Interviewer: The target is a Bacteroidota host attachment protein, possibly just one domain: MEKYTNNKEYIGIWLDHSEAHFIRPYIDQGIINTIHSSLESRQRIPGEAADGTRVGKYHSTNNEYTKHQLQQNQIHAFYKQIAEALLSYTDIFIFGPTTAREELENYLLGEMKKKFENKKIRLEASDYMTKNQMVERVIDFFKAHG

The starting antibody Fv has a heavy chain (HC) and a light chain (LC): VH: QVQLQQSGAELVKPGASVKLSCKASGYTFTKYYMYWVKQRPGQGLEWIGEISPGDGGTNFNEKFKSKATLTVDKSSSTAYMQLSSLTSEDSAVYYCTRLAGNGYWGQGTLVTVSA VL: DIQMTQSPASLSVSVGETVTITCRASENIHNFLAWYQQKQGKSPQLLVYAASELADGVPSRFSGSGSGTQYSLKINSLQSEDFGSYYCQHIRKQPFTFGGGTKLEIK

Predicted starting complex, target first:
């Protein structure tokens, strides 16, 4: 009887700017962790006018700068938390409907390059999907590209 | 309906080996790892290890690496765990499970090691 | 290996009380934590995954919380069917070790 030991650690990550779902293929339930951003995503309604920043005394330049800085810090903290959770994996599949997937890859291969440069990282654009669809996509991805 | 049906209770002597089975149904057997968990009477749960039914790859808790052997038979959708060189410390209920899944645990197999 | 220290080992409580069970991990497990309930003579059942997400069909009186190395399961307004044993488990990296368990008994 031959024993086969696999040292690969597979993970799929579906994310947008609100949350990241960690999906280990071949595990019941599929989603083994979720990291939530403190940055709230707003879904746009079809036909809604393009948002501009409000102009007026209440929205001074300092207030707008402070809001942007808090959002940048929140996004950075979100990606940092995800990156730390990813350190134990060798093969990472990143997908999702927003630019967050590319922003995360840039963070991993930029700010954490030494920790991630030898990991296999693959990206795919997706629509918003159910948790069951996320799990099935991760299973299918690693079966096809394993 | 997902089911994990485990083999019946075992009464064995010290130094012997035993092979426990876990027959899976209601899902694609090769899509999900099978995990094994030990529970001694009145005590907690210990993760033993996992097997990928697709390629037979295994990972073990180091404590069990020399004690347990995990295999699968894809044609019968059955996972197996062999326990070797049995001692009284191996007397326990052993579960197969798809881990983190709602209601996807086997019913357990009691192994009693007695002189 | 990541060690899980669960406390208390047992509790004697009455129906209607609120209880908190804690697990401490020996290193950051990044919310890769599950909670299980095991009733006498039964297999364990998943209550919480991802530290705070309720499994399907679990009553809202159960809640999970925590981060880093410190995690808790809270049961508000205990019901008679809640007595049994509770276990945490990390699934951060192998081996996926369990806490020592908490036996919840009727006072």
């Amino acid at each position: 009887m031959e024993k086969y030991t696999n040292n690969k650690e597979y993970i799929g990550i579906w994310l947008d700017h609100s949350e990241a779902h960690f999906i280990r293929p071949y595990i019941d339930q599929g989603i083994i962790n979720t990291i939530h951003s403190s940055l709230e995503s707003r879904q746009r309604i079809p036909g809604e006018a393009a948002d501009g920043t409000r102009v007026g005394k209440y929205h001074s330049t300092n207030n707008e700068y402070t809001k942007h800085q808090l959002q940048q810090n929140q996004i950075h903290a979100f990606y940092k938390q995800i990156a730390e959770a990813l350190l134990s994996y060798t093969d990472i599949f990143i997908f999702g409907p927003t630019t967050a997937r590319e922003e995360l890859e840039n963070y991993l291969l930029g700010e954490m390059k030494k920790k991630f440069e030898n990991k296999k990282i693959r990206l795919e654009a997706s629509d918003y999907m159910t948790k069951n669809q996320m799990v099935e996509r991760v299973i299918d991805f690693f079966k096809a590209h394993g | 309906q997902v089911q994990l049906q485990q083999s019946g209770a075992e009464l064995v002597k010290p130094g012997a080996s035993v092979k426990l089975s876990c027959k899976a149904s209601g899902y694609t057997f090769t899509k999900y790892y099978m995990y094994w968990v030990k529970q001694r009477p009145g005590q907690g749960l210990e993760w033993i290890g996992e097997i990928s039914p697709g390629d037979g790859g295994t990972n073990f808790n180091e404590k069990f690496k020399s004690k347990a052997t995990l295999t699968v038979d894809k044609s019968s959708s059955t996972a197996y765990m062999q326990l070797s060189s049995l001692t009284s410390e191996d007397s326990a209920v052993y579960y197969c499970t798809r881990l983190a899944g709602n209601g996807y645990w086997g019913q357990g197999t009691l192994v009693t090691v007695s002189a | 290996d990541i060690q899980m220290t669960q406390s208390p080992a047992s509790l004697s409580v009455s129906v209607g009380e609120t209880v908190t069970i804690t697990c401490r991990a020996s290193e950051n497990i990044h919310n890769f934590l599950a909670w299980y309930q095991q009733k006498q003579g039964k297999s364990p059942q998943l209550l919480v995954y991802a530290a705070s997400e309720l499994a399907d069909g679990v009553p809202s009186r159960f809640s999970g919380s925590g981060s880093g190395t410190q995690y808790s399961l809270k049961i508000n307004s205990l019901q008679s069917e809640d007595f049994g044993s509770y276990y945490c488990q990390h699934i951060r990296k192998q081996p996926f070790t369990f806490g020592g368990g908490t036996k919840l008994e009727i006072k």

Where do they meet?

Designer: Mainly at the target's Arg24 to Asn33 stretch, largely loop, with helical Glu84, Ala85 and Ile139 alongside. Numbering is sequential along each chain. All structures here are predictions, and every binding outcome is deduced from them, without measurement.

Interviewer: What happens in the first trial, HC p.Asp55Tyr with LC p.Phe96Trp?

Designer: HC Asp55 has no consistent contact, while LC Phe96 rests against target Arg24. The pair is predicted to bind worse than the start, our baseline. The variant cannot be placed reliably, leaving the cause open.

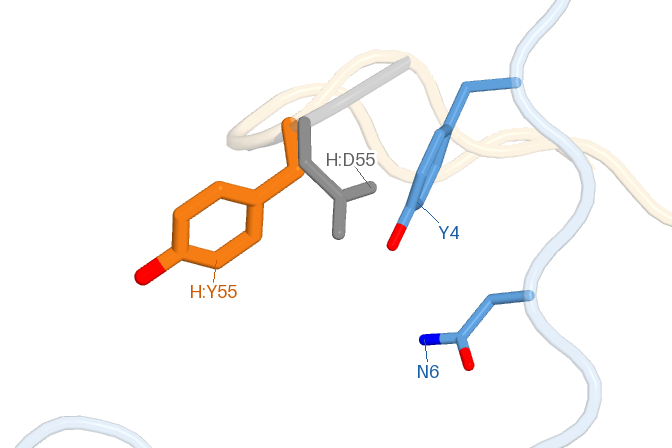
HC p.Asp55Tyr is overlaid on the earlier pose, with the old side chain gray, the new one orange, and target Tyr4 and Asn6 blue. Throughout, dashed lines are the polar contacts of just the one model drawn; the description keeps to bonds found in a majority of the models.

Interviewer: And LC p.Gln94Arg?

Designer: The glutamine grazes target Glu9 and Arg24. Replacing it is predicted to be deleterious, with a pose too uncertain to say why.

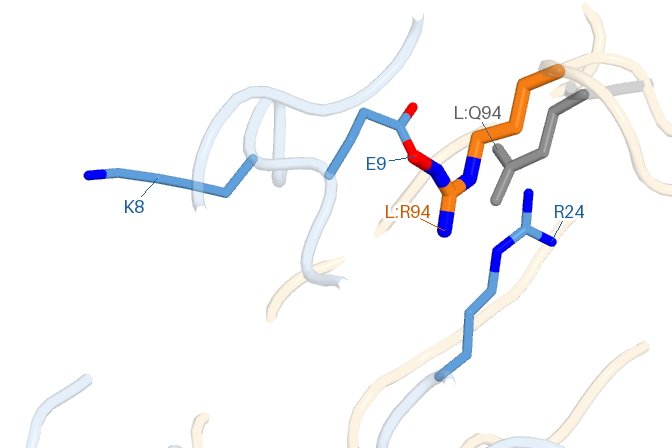
LC p.Gln94Arg appears with target Lys8, Glu9 and Arg24.

Interviewer: What about HC p.Gly103Ala?

Designer: This CDR-H3 glycine has no regular partner on the target. Alanine is expected to hurt. No dependable pose emerges, though the loop may need glycine's flexibility.

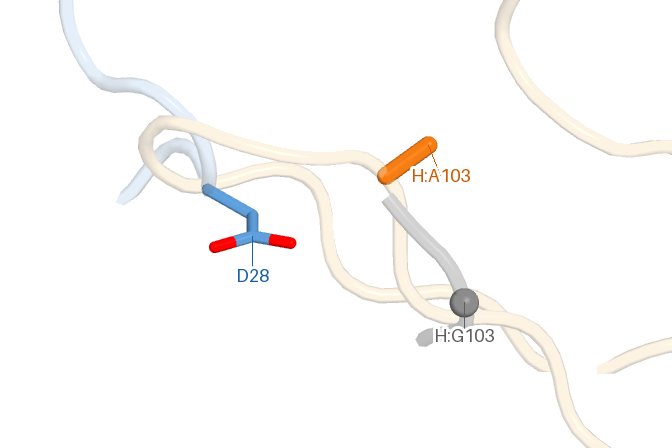
HC p.Gly103Ala is overlaid on the earlier pose with target Asp28.

Interviewer: How does HC p.Lys31Arg with HC p.Ser52Arg fare?

Designer: HC Lys31 forms a salt bridge with target Glu136 and touches target Ile139; HC Ser52 lacks a steady contact. The variant is predicted to bind better and becomes the baseline. HC Arg31 keeps both contacts, despite positive target Lys143 nearby, and HC Arg52 reaches target Tyr26, while HC Tyr104 leaves target Asp28. Arginine's flat, charged tip suits aromatic rings, a plausible gain, but neither substitution is tested alone.

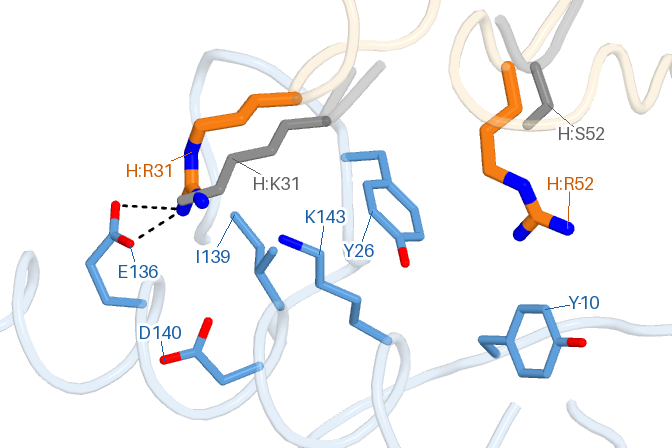
HC p.Lys31Arg and p.Ser52Arg appear with target Tyr26, Glu136, Ile139 and Lys143.

Interviewer: What of HC p.Arg31Phe with LC p.Tyr49Arg?

Designer: HC Arg31 has those same contacts, and LC Tyr49 lies against target Gln29 and Ile31. This is expected to be a much weaker binder, with no trustworthy placement.

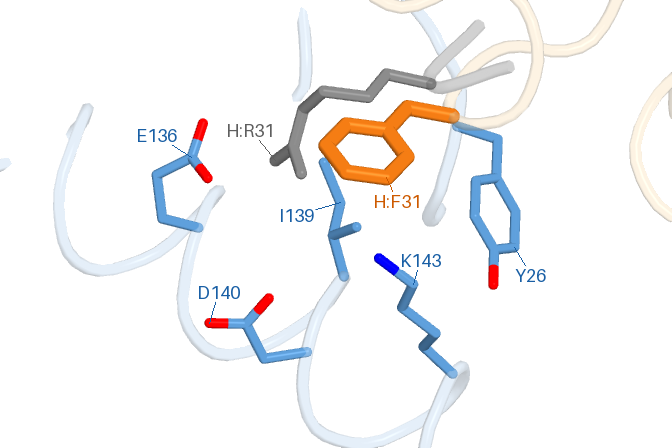
HC p.Arg31Phe is overlaid on the earlier pose with target Glu136, Ile139 and Lys143.

Interviewer: And HC p.Arg31Phe with LC p.Tyr49Met?

Designer: The same contacts are at stake. It too is predicted to bind far worse, and its pose is unresolved. The shared phenylalanine is suspect, but both trials also remove LC Tyr49.

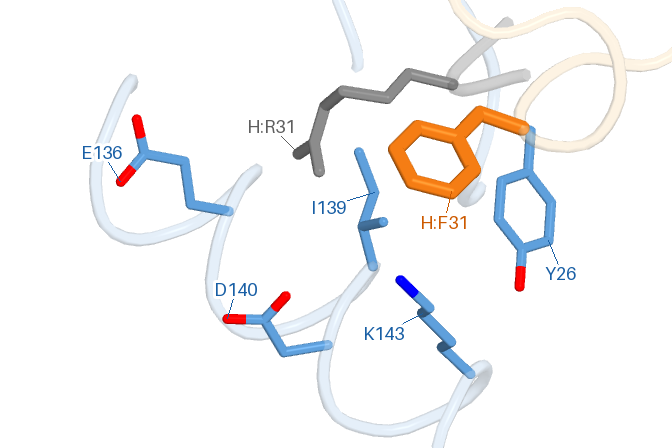
HC p.Arg31Phe appears with target Tyr26, Glu136 and Ile139.

Interviewer: Suppose HC p.Arg31Tyr accompanies HC p.Asn59Gly?

Designer: HC Arg31 pairs with target Glu136, and HC Asn59 brushes target Asn6. The combination is predicted to be strongly deleterious, again without a reliable pose. All three aromatic variants at HC 31 give up its positive charge, which may matter, although each carries a second substitution.

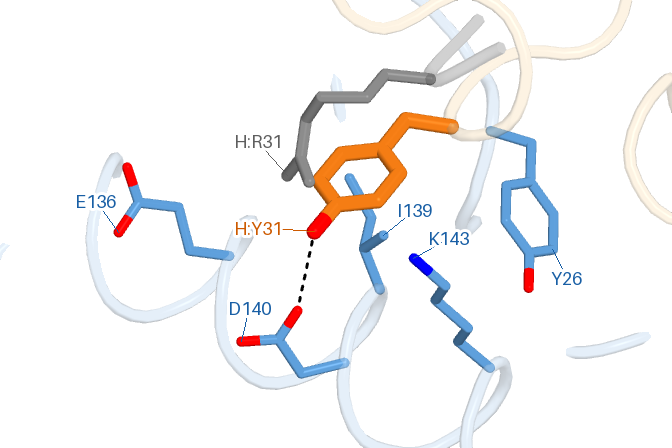
HC p.Arg31Tyr appears with target Tyr26, Glu136 and Ile139.

Interviewer: What comes of HC p.Ala100Leu with LC p.Gln94Arg?

Designer: HC Ala100 skims target Ile27, Asp28 and Gln29; LC Gln94 still grazes target Glu9 and Arg24. The pair is predicted to be beneficial, and both enter the baseline. HC Leu100 nestles against target Ile27 and Gln29, adding a backbone hydrogen bond to the latter. LC Arg94 forms a salt bridge with target Glu9 but approaches positive target Arg24, which loses its bridge to HC Glu50. HC Tyr104 regains target Asp28. Since LC p.Gln94Arg alone is expected to hurt the starting design, leucine's extra packing may drive the gain, but the background differs too.

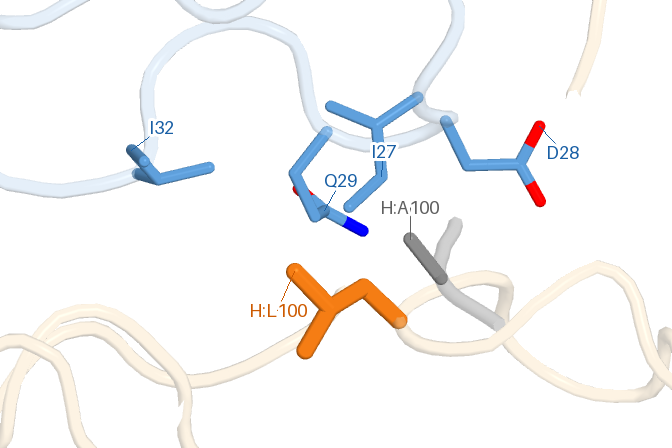
HC p.Ala100Leu appears with target Ile27, Asp28, Gln29 and Ile32.

Interviewer: And LC p.Ile91Tyr?

Designer: This CDR-L3 isoleucine sits against target Ile32. With tyrosine, the design is predicted to bind far better and becomes the baseline. The tyrosine keeps that packing and adds a hydrogen bond to the backbone of target Ile32. It probably suits this strand by offering both a ring for the hydrophobic side chain and a hydroxyl for the polar backbone.

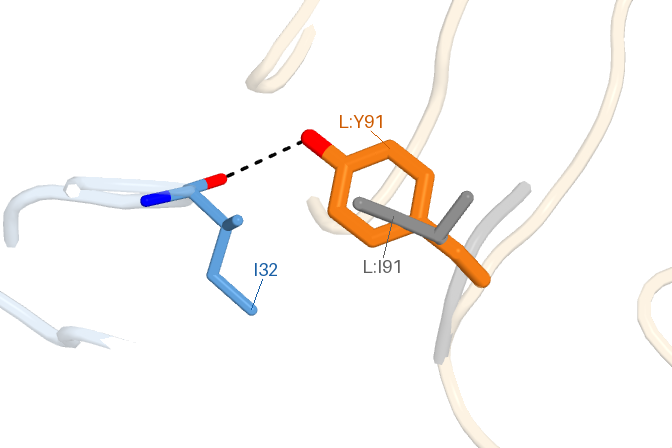
LC p.Ile91Tyr appears with target Ile32.

Interviewer: How about HC p.Arg98Phe with LC p.Tyr91Trp?

Designer: HC Arg98 forms a salt bridge with target Asp28, while LC Tyr91 holds target Ile32. The substitutions are expected to hurt greatly. Phenylalanine still touches target Asp28 but cannot pair with its charge, and tryptophan only brushes target Arg24, Ile32 and Tyr89. Hydrogen bonds from HC Leu100 to target Gln29 and LC Arg92 to target Ser88 also vanish. Lost polar contacts probably contribute, through either substitution or both.

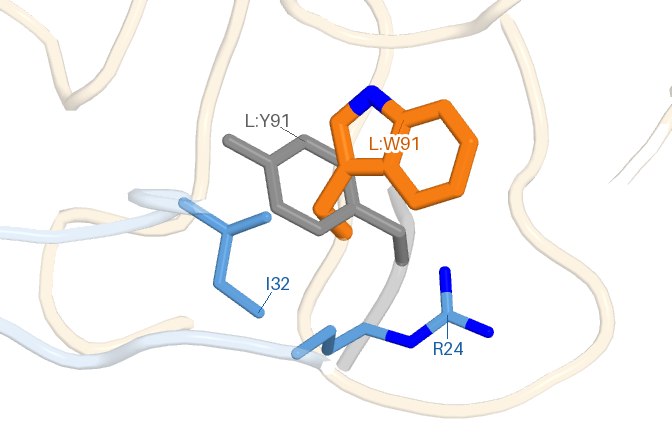
LC p.Tyr91Trp appears with target Arg24 and Ile32.

Interviewer: What does HC p.Thr58Asn with HC p.Asn102Ala do?

Designer: HC Thr58 bonds backbone to backbone with target Asn6, and HC Asn102 hardly reaches target Gln29. The pair is predicted to be roughly neutral, so the baseline stays. The new asparagine grazes target Tyr4, and the alanine target Asp28. Among other shifts, the backbone bond to target Gln29 passes from HC Leu100 to HC Gly101, so gains and losses may cancel.

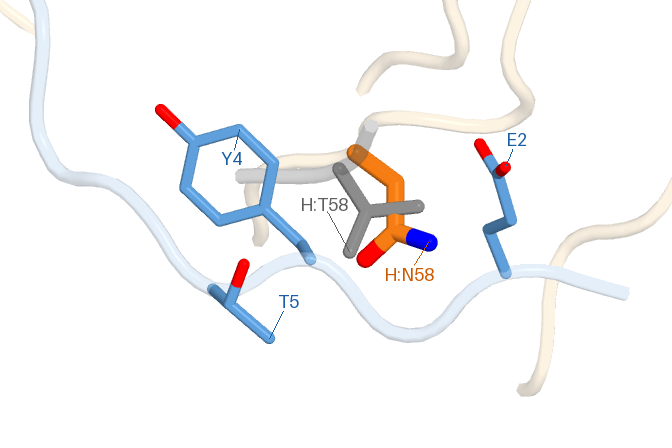
HC p.Thr58Asn appears with target Glu2, Tyr4 and Thr5.

Interviewer: And restoring two starting residues, with HC p.Arg52Ser and LC p.Tyr91Ile?

Designer: HC Arg52 leans on target Tyr26, and LC Tyr91 bonds to target Ile32. A much weaker binder is expected. Serine loses the contact, and isoleucine packs without the hydrogen bond. New contacts from HC Tyr32 and LC His30 apparently cannot compensate. This fits the value of LC Tyr91, while leaving HC Arg52's share unknown.

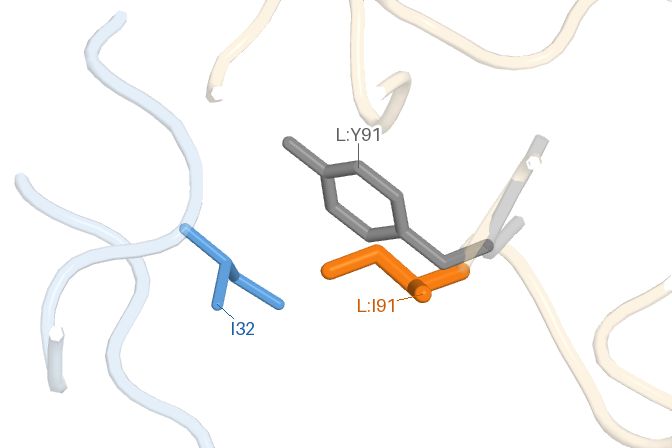
LC p.Tyr91Ile appears with target Ile32.

Interviewer: What about HC p.Leu99Ile with LC p.Tyr49Leu?

Designer: HC Leu99 lightly touches target Ile27 and Asp28; LC Tyr49 now both packs against and hydrogen bonds to target Gln29. The variant is predicted to bind worse. HC Ile99 skims target Ile27, and LC Leu49 retains only the packing. Target Gln29 also loses its bond to HC Leu100, so poorer anchoring of that glutamine may be responsible.

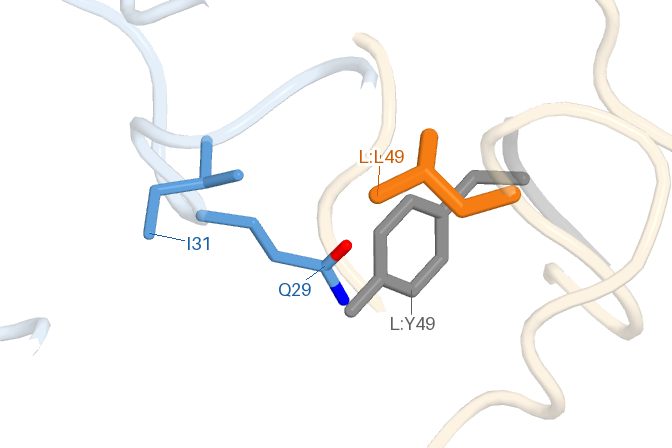
LC p.Tyr49Leu appears with target Gln29 and Ile31.

Interviewer: How does HC p.Gly57Leu with HC p.Arg98Glu turn out?

Designer: HC Gly57 has no lasting contact, while HC Arg98 pairs with target Asp28. Together the substitutions are predicted to be deleterious. Leucine reaches target Asn6, but glutamate scarcely meets target Asp28, which loses HC Tyr104 and gains a hydrogen bond from HC Tyr32. Trading a salt bridge for like charges is a likely cost, though not isolated.

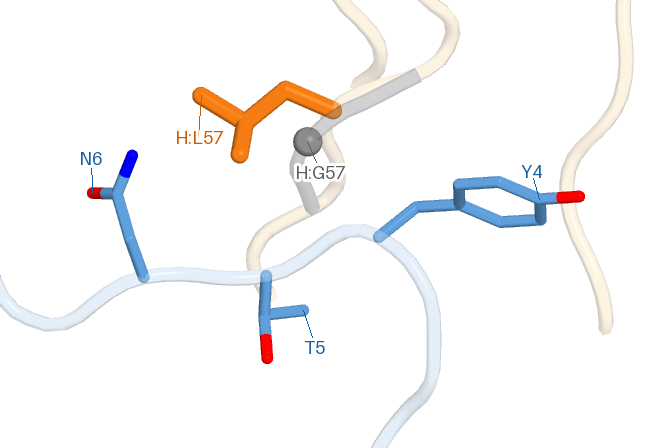
HC p.Gly57Leu appears with target Tyr4, Thr5 and Asn6.

Interviewer: And HC p.Gly56Trp with HC p.Leu100Asn?

Designer: HC Gly56 has no steady partner; HC Leu100 contacts target Ile27, Gln29 and Ile32. This pair is expected to hurt. Tryptophan finds no partner either, and asparagine merely grazes target Asp28 and Gln29, without the backbone bond. A polar residue probably suits the two target isoleucines poorly, although replacing glycine could also strain CDR-H2.

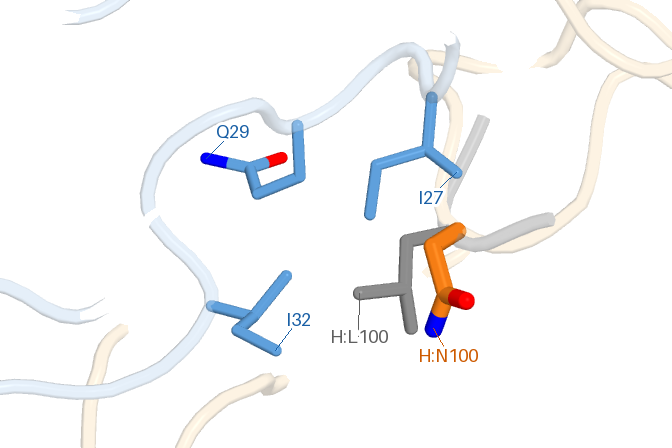
HC p.Leu100Asn appears with target Ile27, Gln29 and Ile32.

Interviewer: Which design is best overall?

Designer: The one carrying HC p.Lys31Arg, p.Ser52Arg and p.Ala100Leu with LC p.Ile91Tyr and p.Gln94Arg. It is predicted to bind far better than the start, with a confidently modelled interface: VH: QVQLQQSGAELVKPGASVKLSCKASGYTFTRYYMYWVKQRPGQGLEWIGEIRPGDGGTNFNEKFKSKATLTVDKSSSTAYMQLSSLTSEDSAVYYCTRLLGNGYWGQGTLVTVSA VL: DIQMTQSPASLSVSVGETVTITCRASENIHNFLAWYQQKQGKSPQLLVYAASELADGVPSRFSGSGSGTQYSLKINSLQSEDFGSYYCQHYRKRPFTFGGGTKLEIK

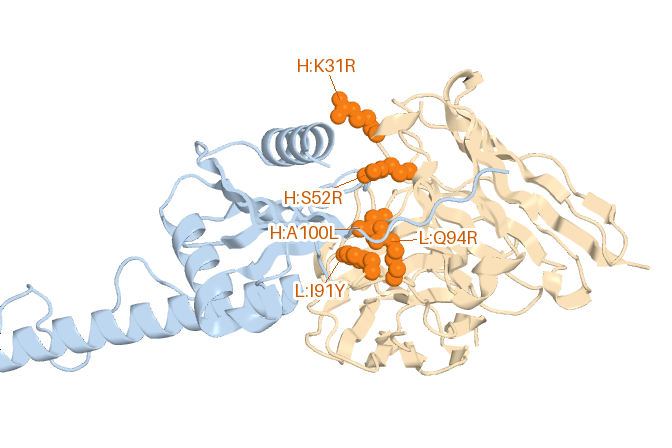
The final complex shows the target in pale blue and the binder in pale orange, with substituted side chains as orange spheres.

Interviewer: What does this target want from a binder?

Designer: The predictions most clearly favor tyrosine at LC 91, engaging target Ile32 through packing and a hydrogen bond. Paired substitutions suggest hydrophobic leucine at HC 100 for target Ile27 and Ile32, positive arginine at HC 98 for target Asp28, and hydrogen-bonding tyrosine at LC 49 for target Gln29. Arginines also appear suitable at HC 52, against target Tyr26, and HC 31, though the latter keeps only its packing against target Ile139 in the final model. HC Tyr33 and LC His30, Phe32 and Arg92 supply further contacts but are never varied.

The predictions disfavor variants with aromatics at HC 31, no positive charge at HC 98, asparagine at HC 100, alanine at HC 103, or the tested replacements for LC Tyr49 and Tyr91.